The target is a scabin-related ADP-ribosyltransferase from Pseudomonadota: MLGRGNLYQFAPNAQSWVDVLGLCNTTFRGDTRGPNIIFKIGFKPKGSSGDLLLHAKDNNIPPSNFVSTSKSREVTEQFETQFGTSDGFVYAIKSRNGIDVNATLGSKSPYPHEAEIAIPNGVSSQDILGATPISKDGKLANYSIINLNRRR

The starting design is a minibinder of 69 residues: MEELLESFEEMLEIMLESSGIPKSREEIRRMARKLLEALRRLGIPNPEEYNFMIVLEDGDVYLVIRRKR

Structure prediction before any mutation:
């Protein structure tokens, strides 16, 4: 009566599937540096190591080619309040080629609550949508600054 | 300008969700297009000298343009 063969009709074009994934991958990263800097240079990796487990476990030692982001805006806000006595920014990022750390490392993922998406080779300024100021008390501003550098 | 429209749409969605204001995706897209049209009509000659801000106040959305420091 019910056949499973008809369930495979939904993906006739791999190129179209990749485009949809690219449009849906928004993640967040906090930083005390403002958009005058970040919208120009993006987020650069600190090194060249490709070892995802060491990146996630050893606080980027050796320095990796990954930049950390989170799927969770709320987690990102908590990191900003824990890092400092100063105000900062929450950046919204189109995470092209991001690696889901929990999905990749499974039970070996050291901080699964961080919902980390690791971006190889850093985050281009072209992938940054905008920034929302956040106070050291964790309160988001009622405004956001738009990245106009997303034209190329 | 499609990338800029995407930025307006997604930043609006983020701001509205964090403020607890329910808007459909179609409403957000319409708001974003109005903001982009307003930006285009202003014709800012040196856009890199300015911050372009979306401000949410009393349920209304505003485009605010302020010179960088």
């Amino acid at each position: 009566m019910l056949g499973r063969g008809n369930l495979y009709q939904f993906a006739p074009n791999a190129q179209s599937w990749v485009d949809v994934l690219g449009l849906c991958n928004t993640t967040f990263r906090g930083d005390t540096r403002g958009p005058n800097i970040i919208f120009k240079i993006g987020f650069k990796p600190k090194g060249s190591s490709g070892d995802l487990l060491l990146h996630a476990k050893d606080n980027n030692i050796p320095p990796s080619n990954f930049v950390s982001t989170s799927k969770s805006r709320e987690v990102t806000e908590q990191f900003e309040t824990q890092f400092g006595t100063s105000d900062g920014f929450v950046y919204a990022i189109k995470s092209r080629n991001g690696i889901d750390v929990n999905a990749t490392l499974g039970s070996k993922s050291p901080y699964p609550h961080e919902a980390e998406i690791a971006i190889p080779n850093g985050v281009s300024s072209q992938d940054i949508l905008g920034a929302t100021p956040i106070s050291k008390d964790g309160k988001l501003a009622n405004y956001s600054i738009i990245n106009l550098n997303r034209r190329r | 300008m499609e990338e800029l429209l995407e930025s307006f749409e997604e930043m609006l969605e983020i701001m509205l969700e964090s403020s607890g204001i329910p808007k459909s995706r179609e409403e957000i897209r319409r708001m974003a297009r109005k903001l982009l049209e307003a930006l285009r009509r202003l014709g800012i000659p040196n856009p890199e000298e300015y911050n372009f801000m979306i401000v949410l106040e009393d349920g209304d959305v505003y485009l605010v343009i302020r010179r960088k420091r």

The site centres on a target strand running from Tyr143 to Ile146. The binder's first strand pairs with it through backbone hydrogen bonds, from binder Leu56, Ile54 and Phe52 to target Asn142, Ser144 and Ile146 respectively. Alongside, the binder's first helix covers a hydrophobic surface that includes target Phe28, Leu129, Ile146 and Leu148, and reaches the target's basic Arg73, Lys94 and Arg150.

All structures and outcomes here are computed, and none rests on a binding measurement. Each variant is made from, and compared with, the current lead, which at first is the starting design.

## Variant 1: E3D

E3D ranks about level with the starting design and is not kept. Binder Glu3, near the start of the first helix, rests against target Arg150 and hydrogen-bonds to it through its backbone. Aspartate retains the charge on a shorter side chain. The pose shifts and the hydrogen bond goes, but the contact with Arg150 remains, suggesting that this bond is dispensable.

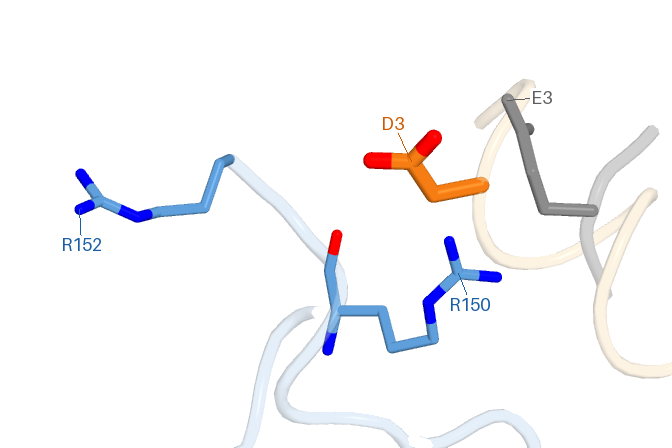
E3D beside target Arg150 and Arg152, with the old side chain in gray, the new one in orange and target residues in blue. Dashes in these pictures mark polar contacts in a single prediction; the text counts only contacts that most of the models share.

## Variant 2: E6L

With E6L the design ranks lower, so the glutamate stays. In the first helix, binder Glu6 lies against target Lys94 and forms salt bridges with both Lys94 and Arg150. Leucine can pair with neither charge, and the variant has no reliably predicted pose. A hydrophobic side chain probably suits this basic neighbourhood poorly.

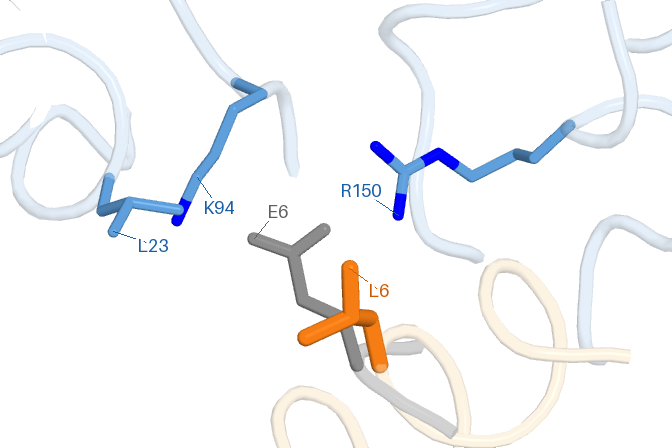
E6L laid onto the earlier design's pose, with target Leu23, Lys94 and Arg150.

## Variant 3: K68L

K68L leaves the ranking essentially unchanged and is set aside. Binder Lys68, in the loop at the end of the chain, only grazes target Asn36, and leucine finds no lasting contact. The binder shifts and its Glu3 gains a salt bridge with target Arg152, with no net benefit.

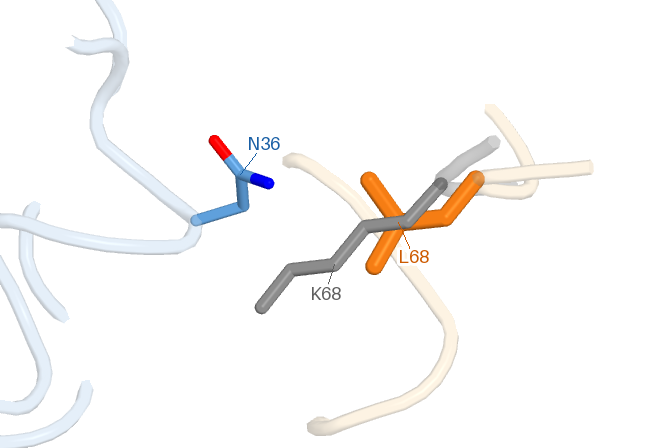
K68L shown with target Asn36.

## Variant 4: I54Y

The I54Y variant ranks lower and is dropped. Binder Ile54 sits in the middle of the paired strand, where its backbone bonds to that of target Ser144 and its side chain meets target Ile146. With tyrosine, the binder cannot be placed with confidence. A likely reason is that the long ring and its hydroxyl do not fit a space suited to a compact aliphatic group.

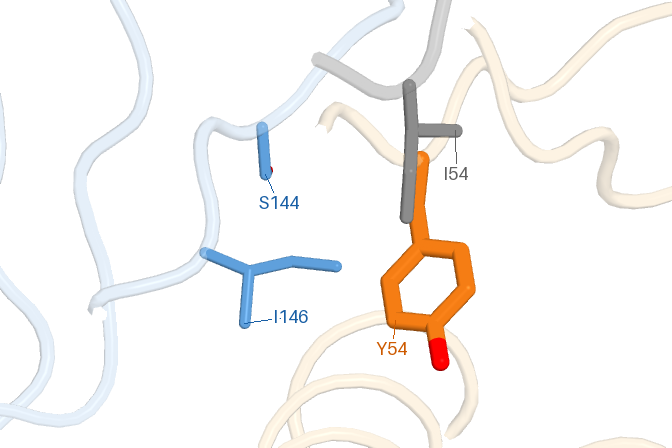
I54Y next to target Ser144 and Ile146.

## Variant 5: F52R

F52R ranks lower than the current lead and goes no further. Binder Phe52, on the same strand, pairs its backbone with target Ile146 and lays its ring against target Leu148. The arginine variant yields no dependable pose. Arginine could in principle form the same backbone bonds, so the trouble is presumably its charge among nonpolar side chains.

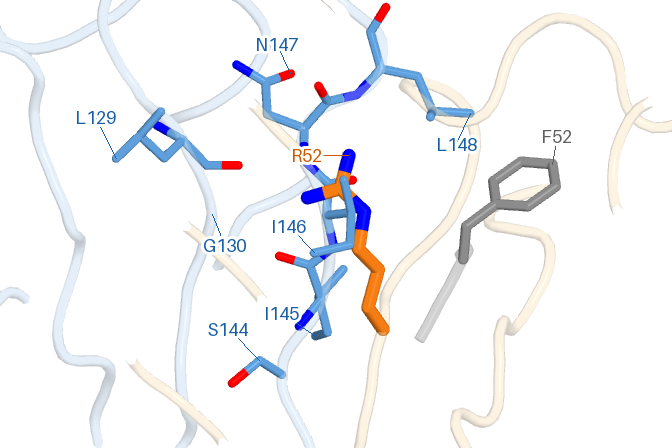
F52R overlaid on the earlier design's pose, among target residues including Leu129, Ile146 and Leu148.

## Variant 6: M15W

A lower ranking follows M15W, and methionine is retained. Binder Met15 reaches from the first helix to Tyr143 and Ser144 on the target strand. Methionine is slender and can bend to fit its surroundings, whereas tryptophan is broad and rigid. Crowding beside the paired strands is a plausible cause, though the variant's pose is too uncertain to show it.

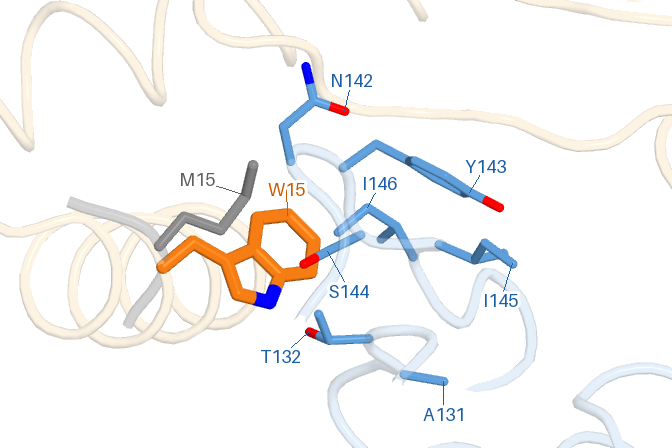
M15W placed on the earlier design's pose, near target residues including Thr132, Tyr143 and Ser144.

## Variant 7: I54V

I54V ranks on a par with the current lead, which keeps its isoleucine. Valine preserves both the backbone bond to target Ser144 and the side-chain contact with target Ile146. As the pose adjusts, binder Ser7 gains a hydrogen bond to the backbone of target Leu129. Valine, like isoleucine, is compact, nonpolar and beta-branched, which may explain why this strand position accepts it more readily than tyrosine.

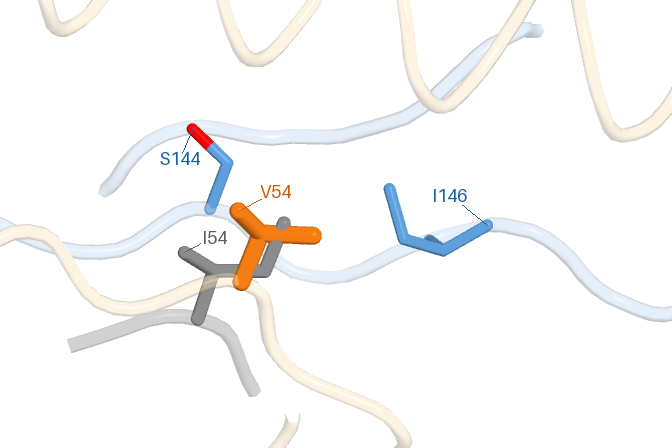
I54V with target Ser144 and Ile146.

## Variant 8: F8M

F8M makes little difference to the ranking and is not adopted. Binder Phe8, in the first helix, leans on target Ile146, while methionine makes no consistent target contact in the shifted pose. The ring may be expendable because binder Met11 and Ile54 also cover Ile146 in the current lead.

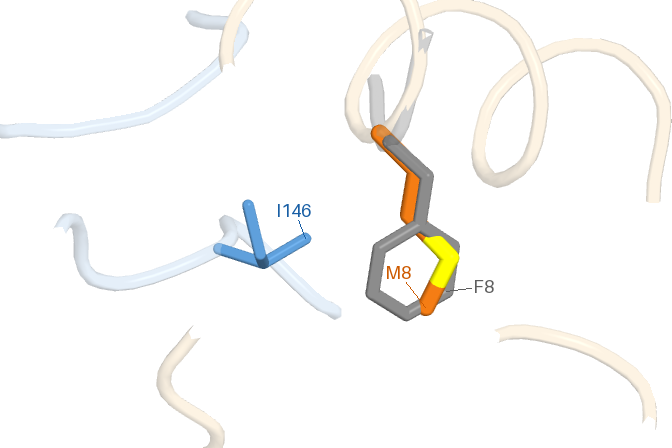
F8M beside target Ile146.

## Variant 9: E3Q

The ranking holds steady with E3Q, and the current lead stands. Glutamine has nearly the shape of glutamate without its charge, and it keeps both the packing against target Arg150 and the backbone hydrogen bond to it. Together with E3D, this suggests that neither charge nor exact length matters much at binder position 3.

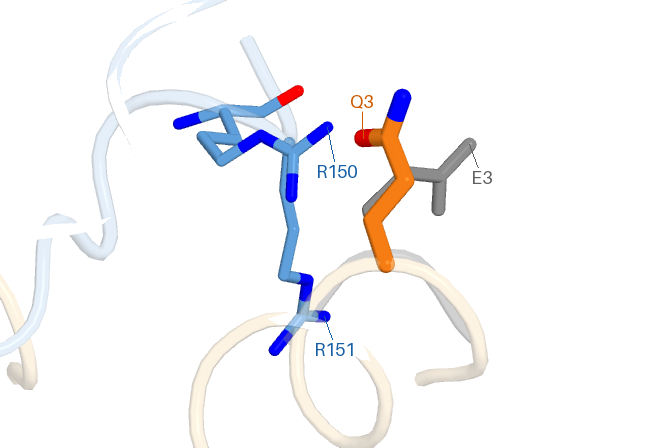
E3Q near target Arg150 and Arg151.

## Variant 10: F52L

F52L ranks far higher and becomes the current lead. Binder Leu52 keeps the backbone pairing with target Ile146 and the contact with target Leu148, and now also nestles against Ile146. The pose shifts, bringing new contacts to the first helix: binder Ser7 hydrogen-bonds to the backbone of target Leu129 and touches Ile146, while binder Glu10 settles against target Thr26.

Leucine is hydrophobic, unlike arginine, and smaller than phenylalanine, so it may let strand and helix seat more snugly together. The new Ser7 bond is unlikely to be the whole explanation, since it also appears with I54V without raising the ranking.

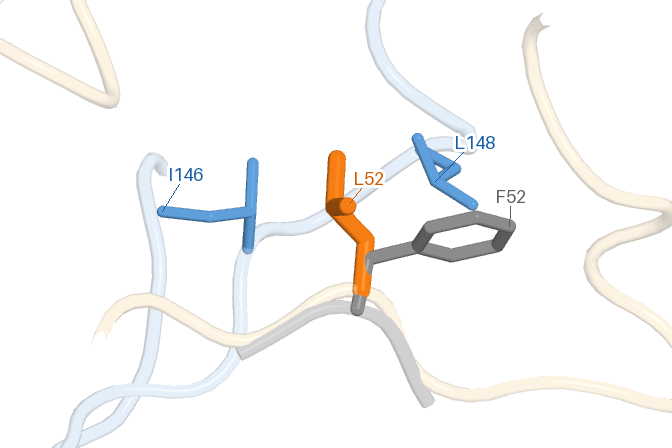
F52L with target Ile146 and Leu148.

## Variant 11: S7D

Adding S7D ranks the design higher, so the current lead now carries both F52L and S7D. Binder Ser7, in the first helix, touches target Leu129 and Ile146 and hydrogen-bonds to the Leu129 backbone and to target Arg150. Aspartate trades these for packing against Arg150 and salt bridges with target Arg150 and Arg151. Matching a negative charge to these adjacent arginines probably accounts for the gain.

Other contacts rearrange too. Binder Glu3 and Glu6 let go of target Arg150, binder Glu10 regains the salt bridge with target Lys94 seen at the start, and binder Ile44 meets target Leu148. Binder Glu17 also comes close to the like charge of target Glu74.

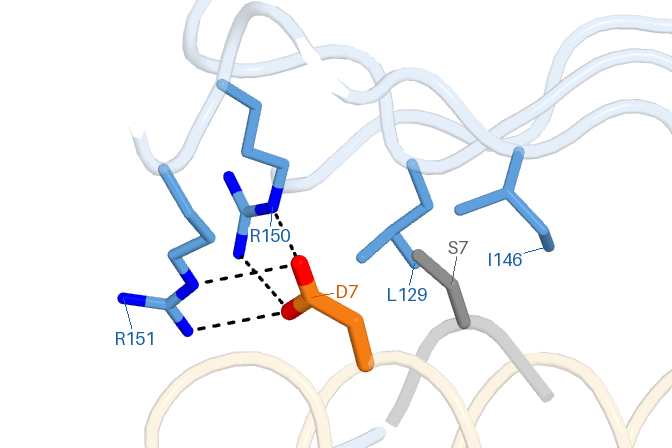
S7D among target Leu129, Ile146, Arg150 and Arg151.

## Variant 12: E17A

E17A ranks about the same as the current lead and is left behind. Late in the first helix, binder Glu17 forms a salt bridge with target Arg73 while lying near the negative target Glu74. Alanine has no stable contact with either. Removing an attraction and a repulsion together may leave the balance where it was.

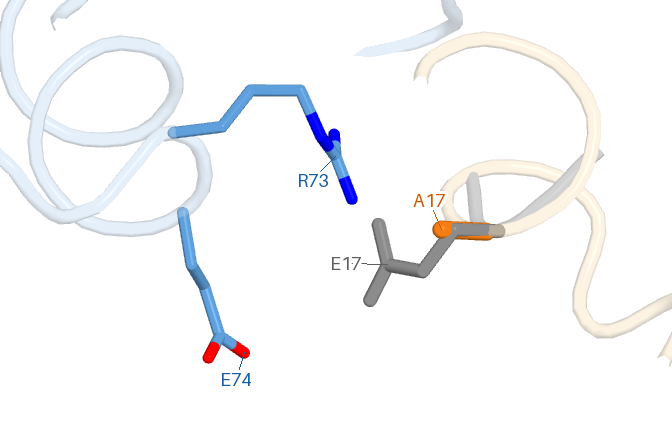
E17A next to target Arg73 and Glu74.

## Variant 13: S18N

S18N brings no real change in rank, so serine stays. Binder Ser18, also in the first helix, touches target Arg73 and hydrogen-bonds to it. The longer asparagine does both and reaches target Leu140 as well, while binder Glu17 no longer sits close to target Glu74. These changes look favorable, and the contacts do not explain why they bring no gain.

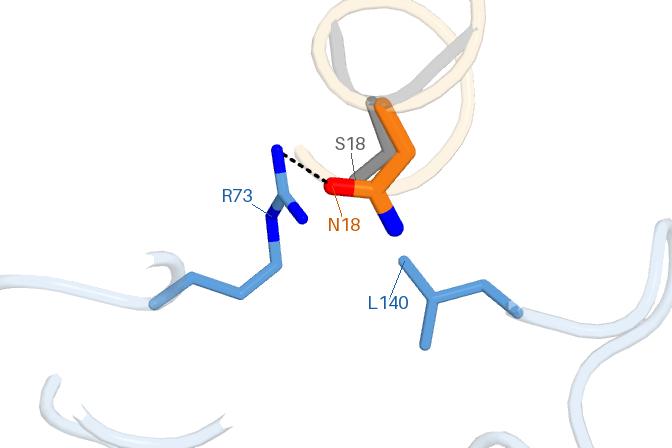
S18N with target Arg73 and Leu140.

## Variant 14: E13S

The E13S variant ranks roughly even with the current lead and does not replace it. Binder Glu13, in the first helix, lies against target Leu23, which the shorter serine only brushes. Elsewhere, binder Met11 picks up target Gly130, and binder Glu17 is no longer near target Glu74. Either the Leu23 contact contributes little or these adjustments make up for it.

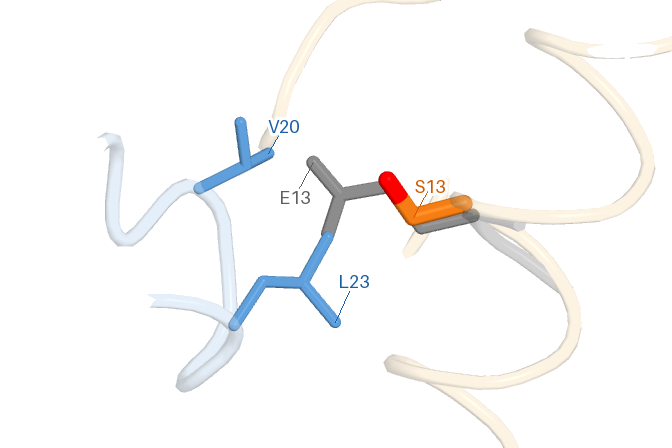
E13S near target Val20 and Leu23.

## Variant 15: V55Y

V55Y ranks neither clearly higher nor lower, and valine is kept. Both side chains rest against target Tyr143, so the ring adds no new partner. Compare binder position 54, where tyrosine ranks lower. Successive side chains point to opposite faces of a strand, and the face carrying position 55 seems to have more room.

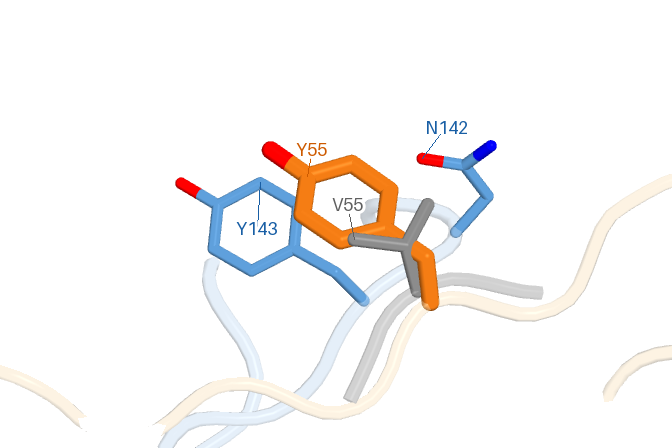
V55Y beside target Asn142 and Tyr143.

## Variant 16: I54R

With I54R the design ranks far lower, and the substitution is discarded. Binder Ile54 still pairs with target Ser144 and contacts target Ile146 in the current lead, but no trustworthy pose emerges with arginine. A long, charged side chain probably disrupts this hydrophobic packing. Taken together, tyrosine, valine and arginine point to a need for a compact, nonpolar residue here.

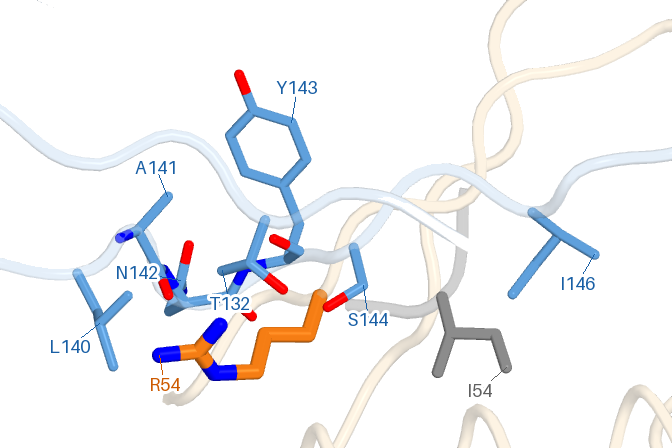
I54R laid onto the earlier design's pose, with target residues including Thr132, Ser144 and Ile146.

## Variant 17: E6D

E6D leaves the rank about where it is and is not carried forward. In the current lead, binder Glu6 only skims target Arg151, and aspartate has no persistent target contact, so there appears to be little to lose. E6L, by contrast, removes the charge in a design where Glu6 forms salt bridges. The two variants differ in both chemistry and background, and either could explain their different outcomes.

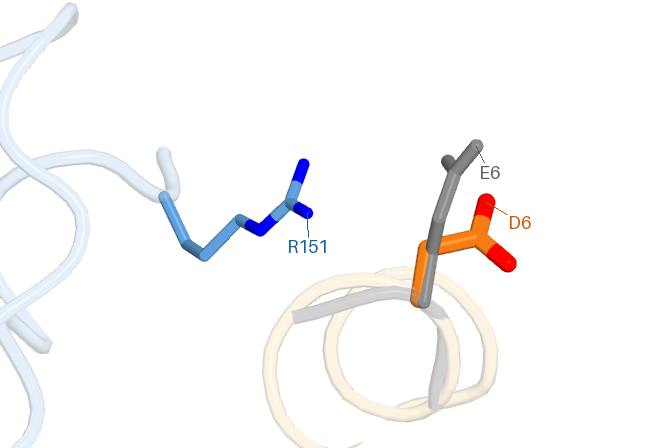
E6D shown with target Arg151.

## The final design

The best design carries F52L and S7D, ranks far higher than the start and has a confidently predicted interface. Its sequence is: MEELLEDFEEMLEIMLESSGIPKSREEIRRMARKLLEALRRLGIPNPEEYNLMIVLEDGDVYLVIRRKR

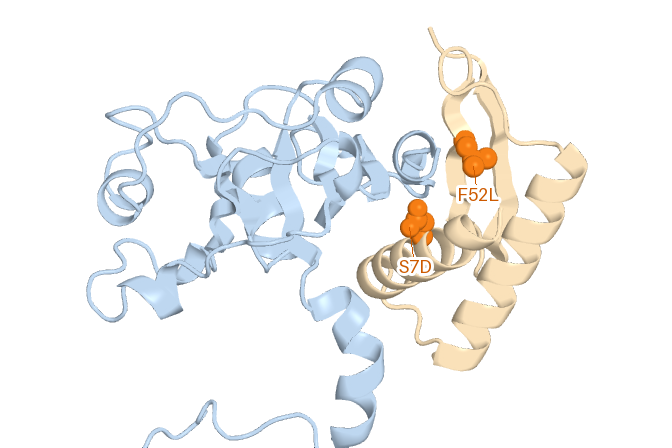
The whole final complex, with the target in pale blue, the binder in pale orange and the side chains changed by F52L and S7D as orange spheres.

## What this target wants from a binder

The predictions favor a binder strand whose positions 52, 54 and 56 pair with the backbone of target Ile146, Ser144 and Asn142. Positions 52 and 54 do best with aliphatic side chains of moderate size: leucine at 52, and isoleucine or valine at 54. On the strand's other face, binder Met53 covers target Tyr143 and Ile145, and position 55 accepts valine or tyrosine.

On the binder's first helix, the favored pattern is a hydrophobic face with acidic residues along its side. Binder Met11 covers target Leu129 and Ile146, binder Ile14 meets target Phe28, and the flexible binder Met15 lies against the target strand. Aspartate at position 7 pairs with target Arg150 and Arg151, and glutamate at 10 with target Lys94. Binder positions 3, 8, 13, 17, 18 and 68 tolerate the substitutions tried, without benefit.

The predictions disfavor arginine at binder positions 52 and 54, tyrosine at 54, tryptophan at 15, and leucine at 6 when it displaces a salt-bridging glutamate. They favor compact nonpolar side chains around target Ile146 and Leu148, with negative charge placed where it can reach the target's basic residues.